The surface covered by this nanobody, on a bacterial HEPN domain-containing protein, was made up of helical stretches and neighboring loops that mixed charged, polar and hydrophobic side chains.

Target sequence: MSRLVEEWIAKAEGDCVTSLREYRARKSPNYDAACFHAQQCIEKYLKAVLQKHGIPFRKIHDLEILLQSCLGLFPLWQSMQDDMELLTQYAIHFRYPGESADKAEAKQAVDAMKRCRDEIRMALDADE

Starting nanobody: QVQLVETGGGLVQPGGSLRLSCTASGFTFSDAVMNWVRQAPGKGLEWLSSIGRGGRATLYADSVKGRFTISRDNAKNTLYLQMNSLQPDDTAVYFCAKANLDDDRRGLAYWGQGTQVTVSS

Nothing was measured in a lab: the structures were predicted, and every effect was judged by computation. Numbering is sequential along each chain rather than by an antibody scheme.

In the starting model, the binder's CDR2 lay along the target helix bearing E85 and Q89, while CDR3 paired with the backbone of target K59 and H61 and reached target I92. Each step made one mutation in the best design so far.

Step 1 changed S to F at position 50, in CDR2, and the variant ranked far worse. The serine had formed a hydrogen bond with target Q89, and with phenylalanine the binder could not be placed reliably. A bulky ring with no hydroxyl probably neither fit the space nor satisfied that polar partner. S50 stayed.

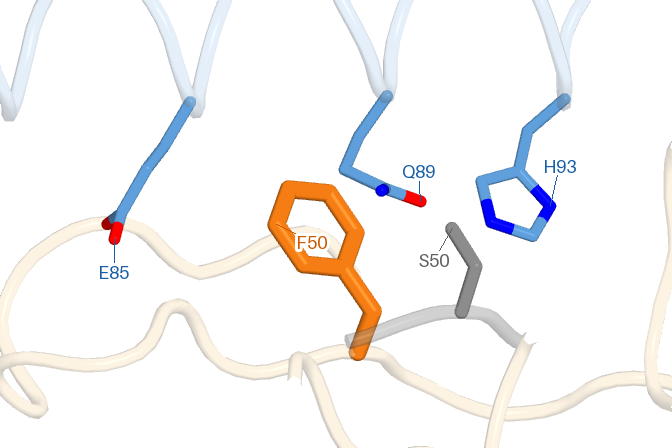
S to F at position 50 is shown near target E85, Q89 and H93, with the old side chain gray, the new one orange and target residues blue. Throughout, dashed lines are the polar contacts of just the one model drawn; the text goes by what most predictions agree on, which may be fewer bonds.

In step 2, R to S at position 56, also in CDR2, had a negative predicted effect. The arginine had made salt bridges with target D82 and E85, plus a backbone hydrogen bond to E85. The variant's binding mode was uncertain, but serine may have been too short to reach along this helix. R56 was retained.

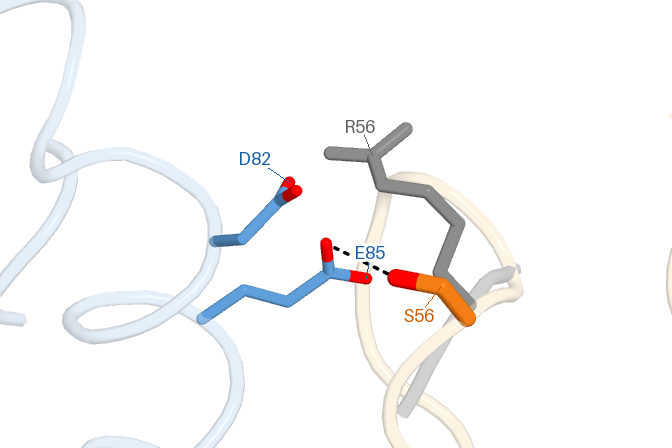
R to S at position 56 is shown with target D82 and E85.

Step 3, G to F at position 107 in CDR3, ranked far worse. The glycine had only grazed target I92, and the variant gave no dependable model of the complex. So slight a contact does not explain the drop, although the loop may have needed glycine's flexibility or lacked room for a ring. The mutation was dropped.

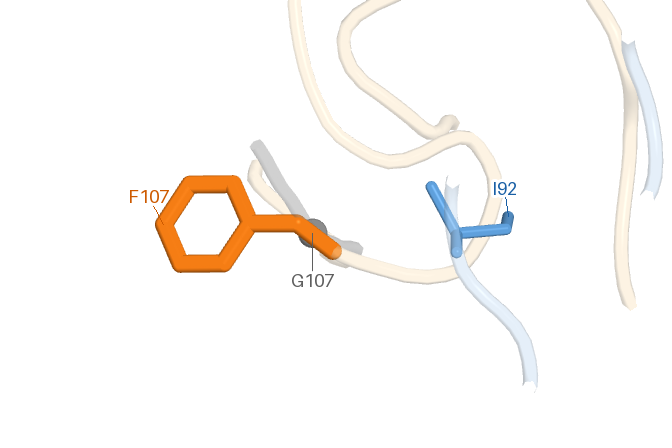
G to F at position 107 is overlaid on the earlier design's pose beside target I92.

With G to H at position 54 in CDR2, step 4 left the ranking about the same. Glycine's backbone hydrogen bond to target E85 gave way to packing against that residue and hydrogen bonds with target E64 and Q81. The new contacts may simply have offset the lost one, and the histidine was not adopted.

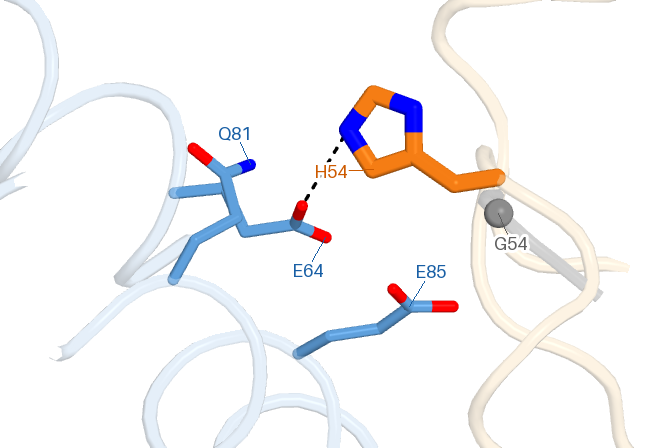
G to H at position 54 is shown among target E64, Q81 and E85.

Step 5 changed L to F at position 101, in CDR3, and the predicted effect was positive. Like leucine, phenylalanine made a main-chain hydrogen bond with target H61 and rested against target H61, D62 and I92, but it also reached T88 and A91. The broader ring probably filled this site more completely, outweighing the loss of a hydrogen bond from binder R106 to target H61. F101 was carried forward.

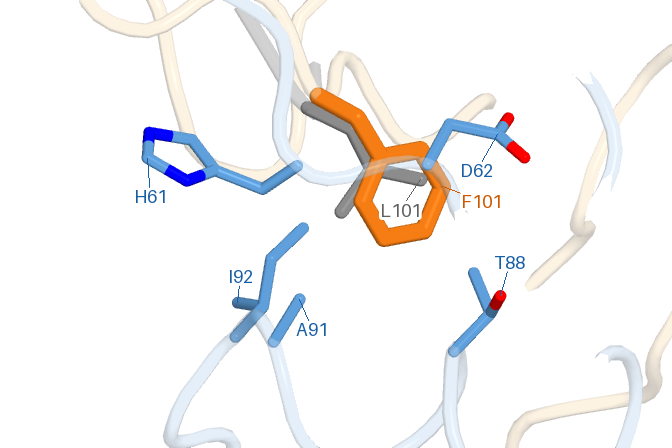
L to F at position 101 is shown with target H61, D62, T88, A91 and I92.

In step 6, R to L at position 106 in CDR3 ranked better. The arginine had lain against target H61 and I92 and hydrogen-bonded to the backbone of A91. Leucine gave up that bond, kept the packing and added target R95, suggesting that a nonpolar group suited this spot better than a positive charge near another arginine. The framework contacts shifted too: binder L45 met target Y96, and binder W47 traded target F94 and R95 for H93 and a main-chain hydrogen bond with P97. L106 joined the best design so far.

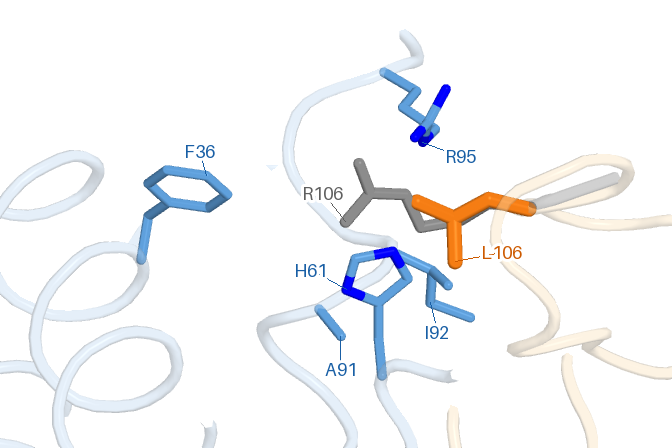
R to L at position 106 is shown with target F36, H61, A91, I92 and R95.

For step 7, L to N at position 59 in CDR2, the predicted effect was negative. Leucine had covered target Q89, Y90 and H93, whereas asparagine touched only Y90, to which it also hydrogen-bonded. Nearby backbone bonds from CDR2 rearranged as well. The new polar contact apparently did not repay the lost packing, so L59 remained.

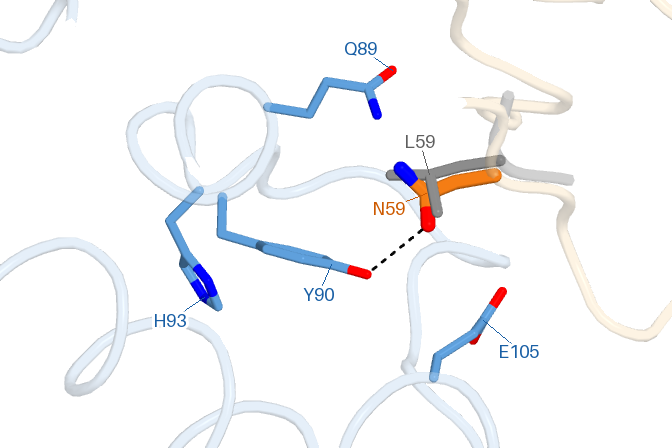
L to N at position 59 is shown near target Q89, Y90, H93 and E105.

Step 8 changed R to K at position 56, with a neutral predicted effect. Lysine lay against target D82, keeping that salt bridge and the backbone bond to target E85, but it lost the salt bridge to E85. That second ion pair therefore seemed dispensable. The design kept its arginine.

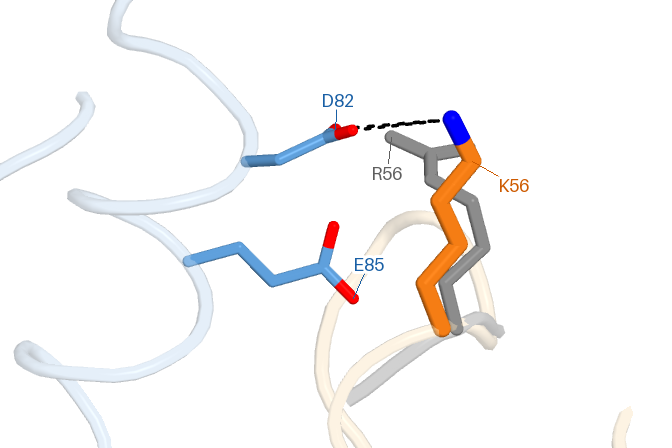
R to K at position 56 is shown beside target D82 and E85.

Step 9, G to S at position 54, ranked better. Serine preserved the backbone hydrogen bond to target E85 and added another through its hydroxyl. E85 also gained a backbone bond from binder R53, while losing those from binder R56 and A57 and its salt bridge with R56. A small donor aimed at the carboxylate may explain why serine helped where histidine, which hydrogen-bonded elsewhere, had not. S54 was carried forward with F101 and L106.

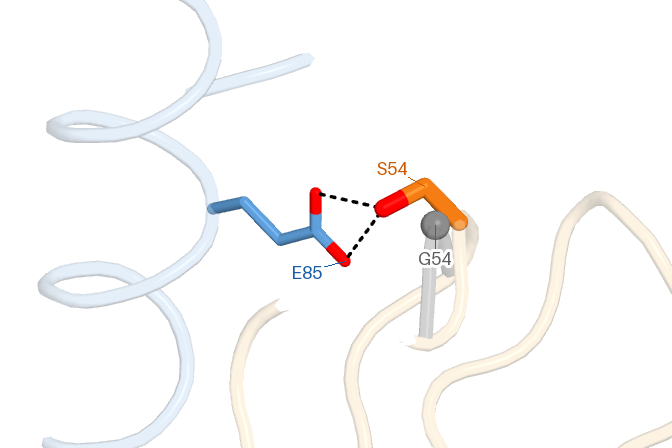
G to S at position 54 is shown next to target E85.

In step 10, L to H at position 59 had a negative predicted effect. Histidine maintained leucine's contacts with target Q89, Y90 and H93 and added hydrogen bonds to the first two, although binder A57 lost touch with target L86. The contacts alone do not account for the decline. Burying a polar ring may have cost more than its bonds returned, and leucine was kept.

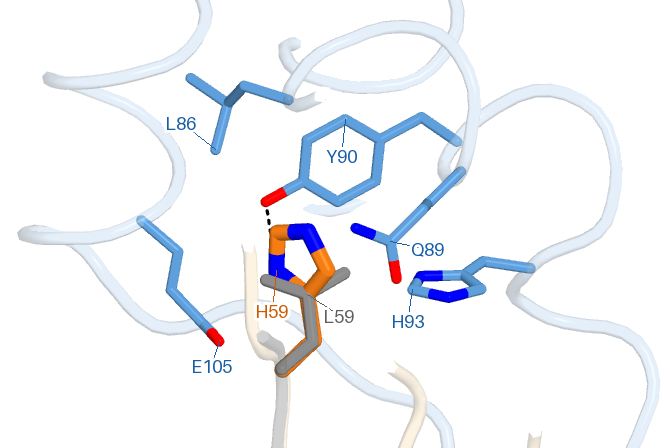
L to H at position 59 is shown with target L86, Q89, Y90, H93 and E105.

With L to Q at position 106, step 11 ranked worse than the best design so far. Glutamine hydrogen-bonded to target H61 and still touched I92, but lacked leucine's packing against H61 and R95. Binder E46 also came close to the like-charged target E99. Nonpolar coverage seemed to be worth more here than a hydrogen bond, and L106 stayed.

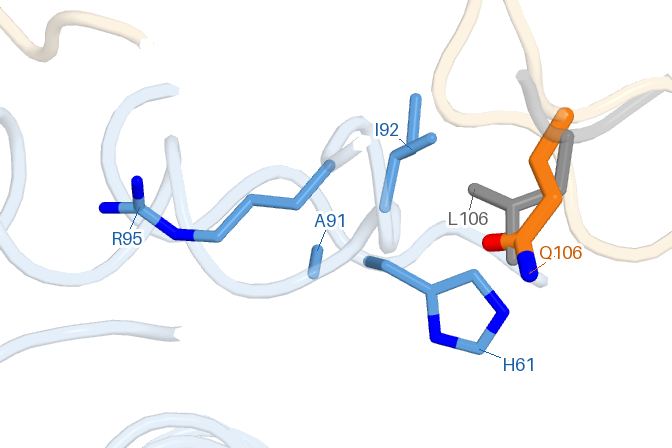
L to Q at position 106 is shown among target H61, A91, I92 and R95.

Step 12 changed F to H at position 101, and the predicted effect was strongly negative. Phenylalanine had spanned target H61, D62, T88, A91 and I92, while the histidine variant had no trustworthy docked arrangement. Since leucine had also supported an interface, the site probably required hydrophobic bulk more than a ring as such. F101 was retained.

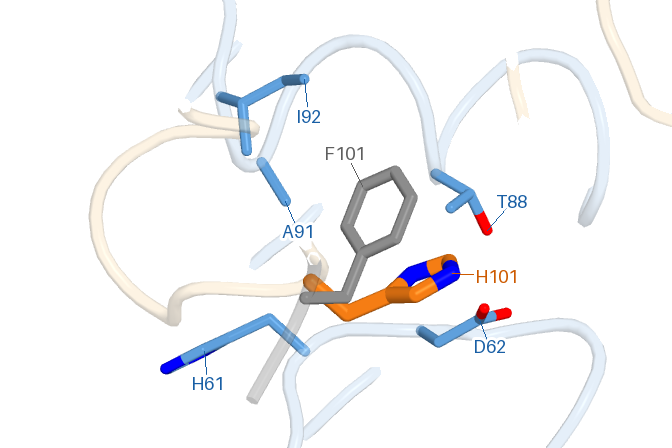
F to H at position 101 is overlaid on the earlier design's pose near target H61, D62, T88, A91 and I92.

Step 13 repeated R to K at position 56, now alongside S54, and the ranking was essentially unchanged. In this background arginine's only salt bridge was with target D82, and lysine reproduced it. The two long, basic residues appeared interchangeable, and R56 was left in place.

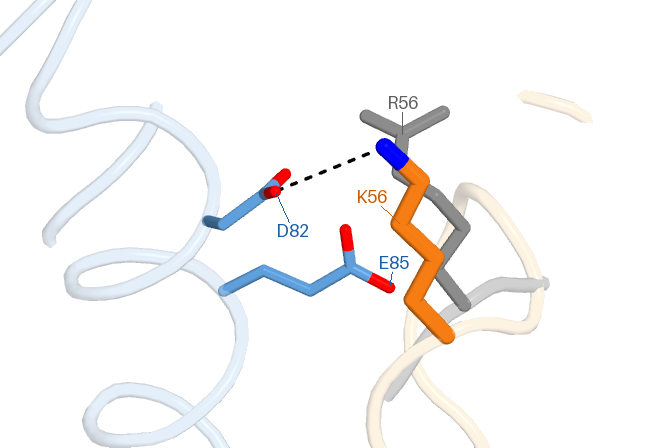
R to K at position 56 is shown with target D82 and E85.

In step 14, A to I at position 57 in CDR2 ranked about the same. Both residues sat against target E85 and L86 and made a backbone hydrogen bond to Q89, and isoleucine extended to target D82. There seemed to be room for it, but little to gain from laying more hydrocarbon against an acidic residue. Alanine stayed.

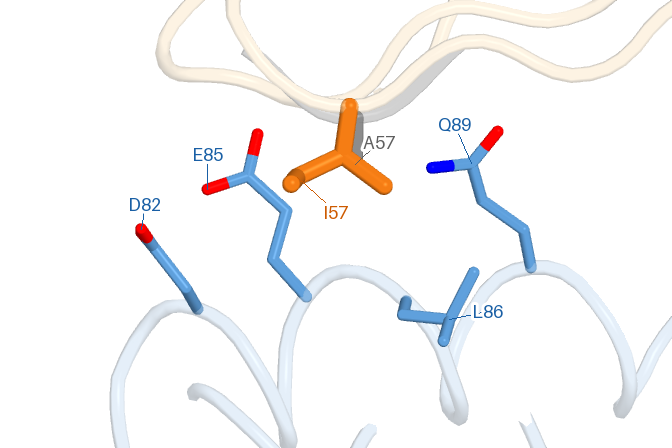
A to I at position 57 is shown near target D82, E85, L86 and Q89.

Step 15, L to Y at position 59, had a large negative predicted effect. Leucine had fitted against target Q89, Y90 and H93, but with tyrosine the complex was too uncertain to interpret. The long, rigid side chain may have crowded this part of the interface. It was not carried forward.

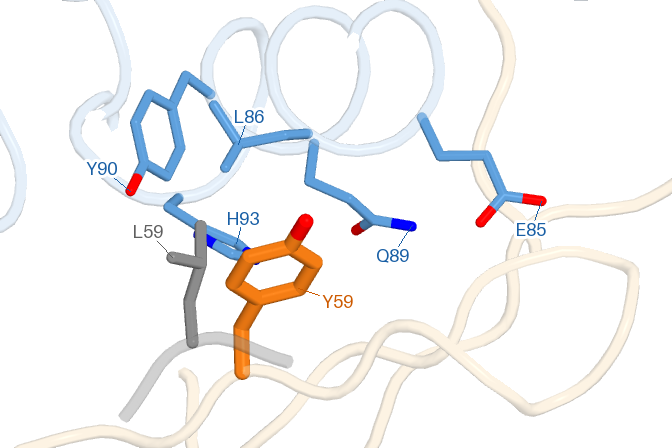
L to Y at position 59 is shown with target E85, L86, Q89, Y90 and H93.

Step 16 changed R to Y at position 56 and made no appreciable difference to the ranking. Tyrosine replaced the salt bridge to target D82 with packing against D82 and L86 and a backbone hydrogen bond to E85. Taken with the lysine and serine variants, this suggested that reach mattered more here than positive charge. R56 was kept.

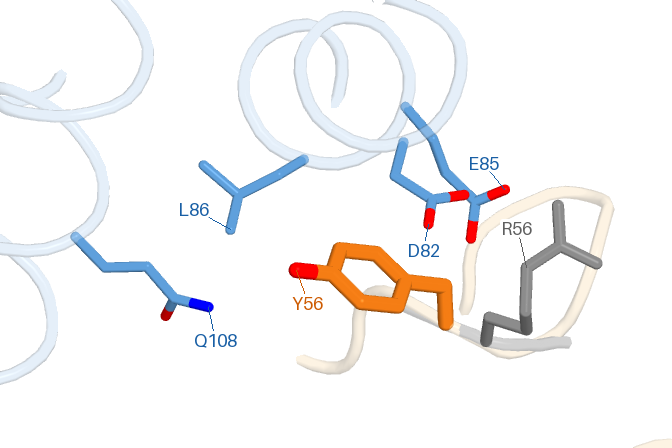
R to Y at position 56 is shown among target D82, E85, L86 and Q108.

In step 17, L to D at position 106 ranked far worse. Aspartate still touched target H61 and I92, and it exchanged leucine's packing against R95 for a salt bridge and a backbone hydrogen bond. These favorable-looking contacts do not explain the result. Stripping water from a carboxylate beside target I92 was plausibly too costly, in line with leucine also outranking arginine and glutamine. The mutation was discarded.

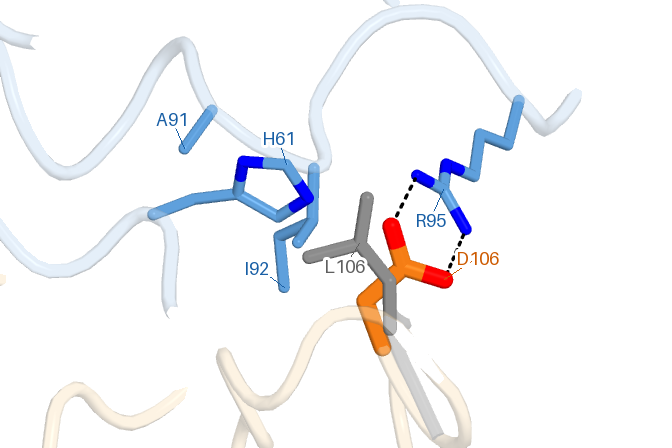
L to D at position 106 is shown with target H61, A91, I92 and R95.

The best design overall combined G to S at position 54, L to F at position 101 and R to L at position 106. It ranked far better than the start, and its interface was predicted with confidence.

Final nanobody: QVQLVETGGGLVQPGGSLRLSCTASGFTFSDAVMNWVRQAPGKGLEWLSSIGRSGRATLYADSVKGRFTISRDNAKNTLYLQMNSLQPDDTAVYFCAKANFDDDRLGLAYWGQGTQVTVSS

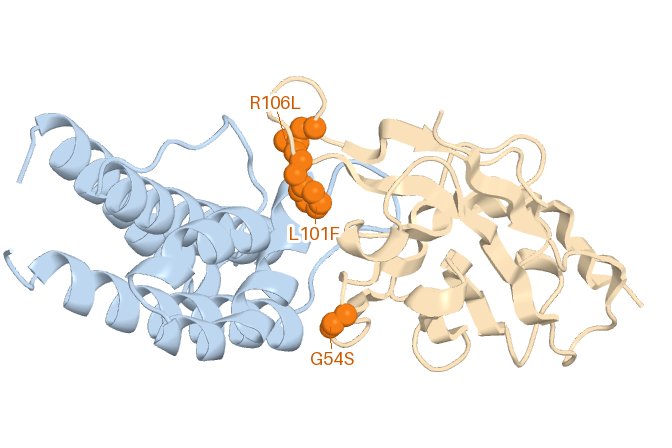
The whole final complex is shown with the target pale blue, the binder pale orange and the side chains that differ from the start as orange spheres.

Against this target, the predictions favored hydrophobic CDR3 side chains around target H61 and I92, with phenylalanine ahead of leucine at binder position 101 and leucine at 106. In CDR2, they favored leucine at 59 against target Q89, Y90 and H93, and small hydroxyl-bearing residues at 50 and 54 for target Q89 and E85, respectively. Binder position 56 accepted basic or aromatic side chains long enough to reach target D82, and 57 took either alanine or isoleucine.

Other modelled contacts were never tested by mutation. These included salt bridges from binder R53 to target D62 and E64, binder D102 to target R58, and binder K65 to target D102 and E105, along with binder L45, L108 and W111 gathered around target Y96.

The predictions disfavored large rings at binder positions 50, 59 and 107, shortening 56 to serine, and polar or charged replacements at 59, 101 and 106. At 59 and 106, leucine ranked better even when its replacement offered extra hydrogen bonds or a salt bridge.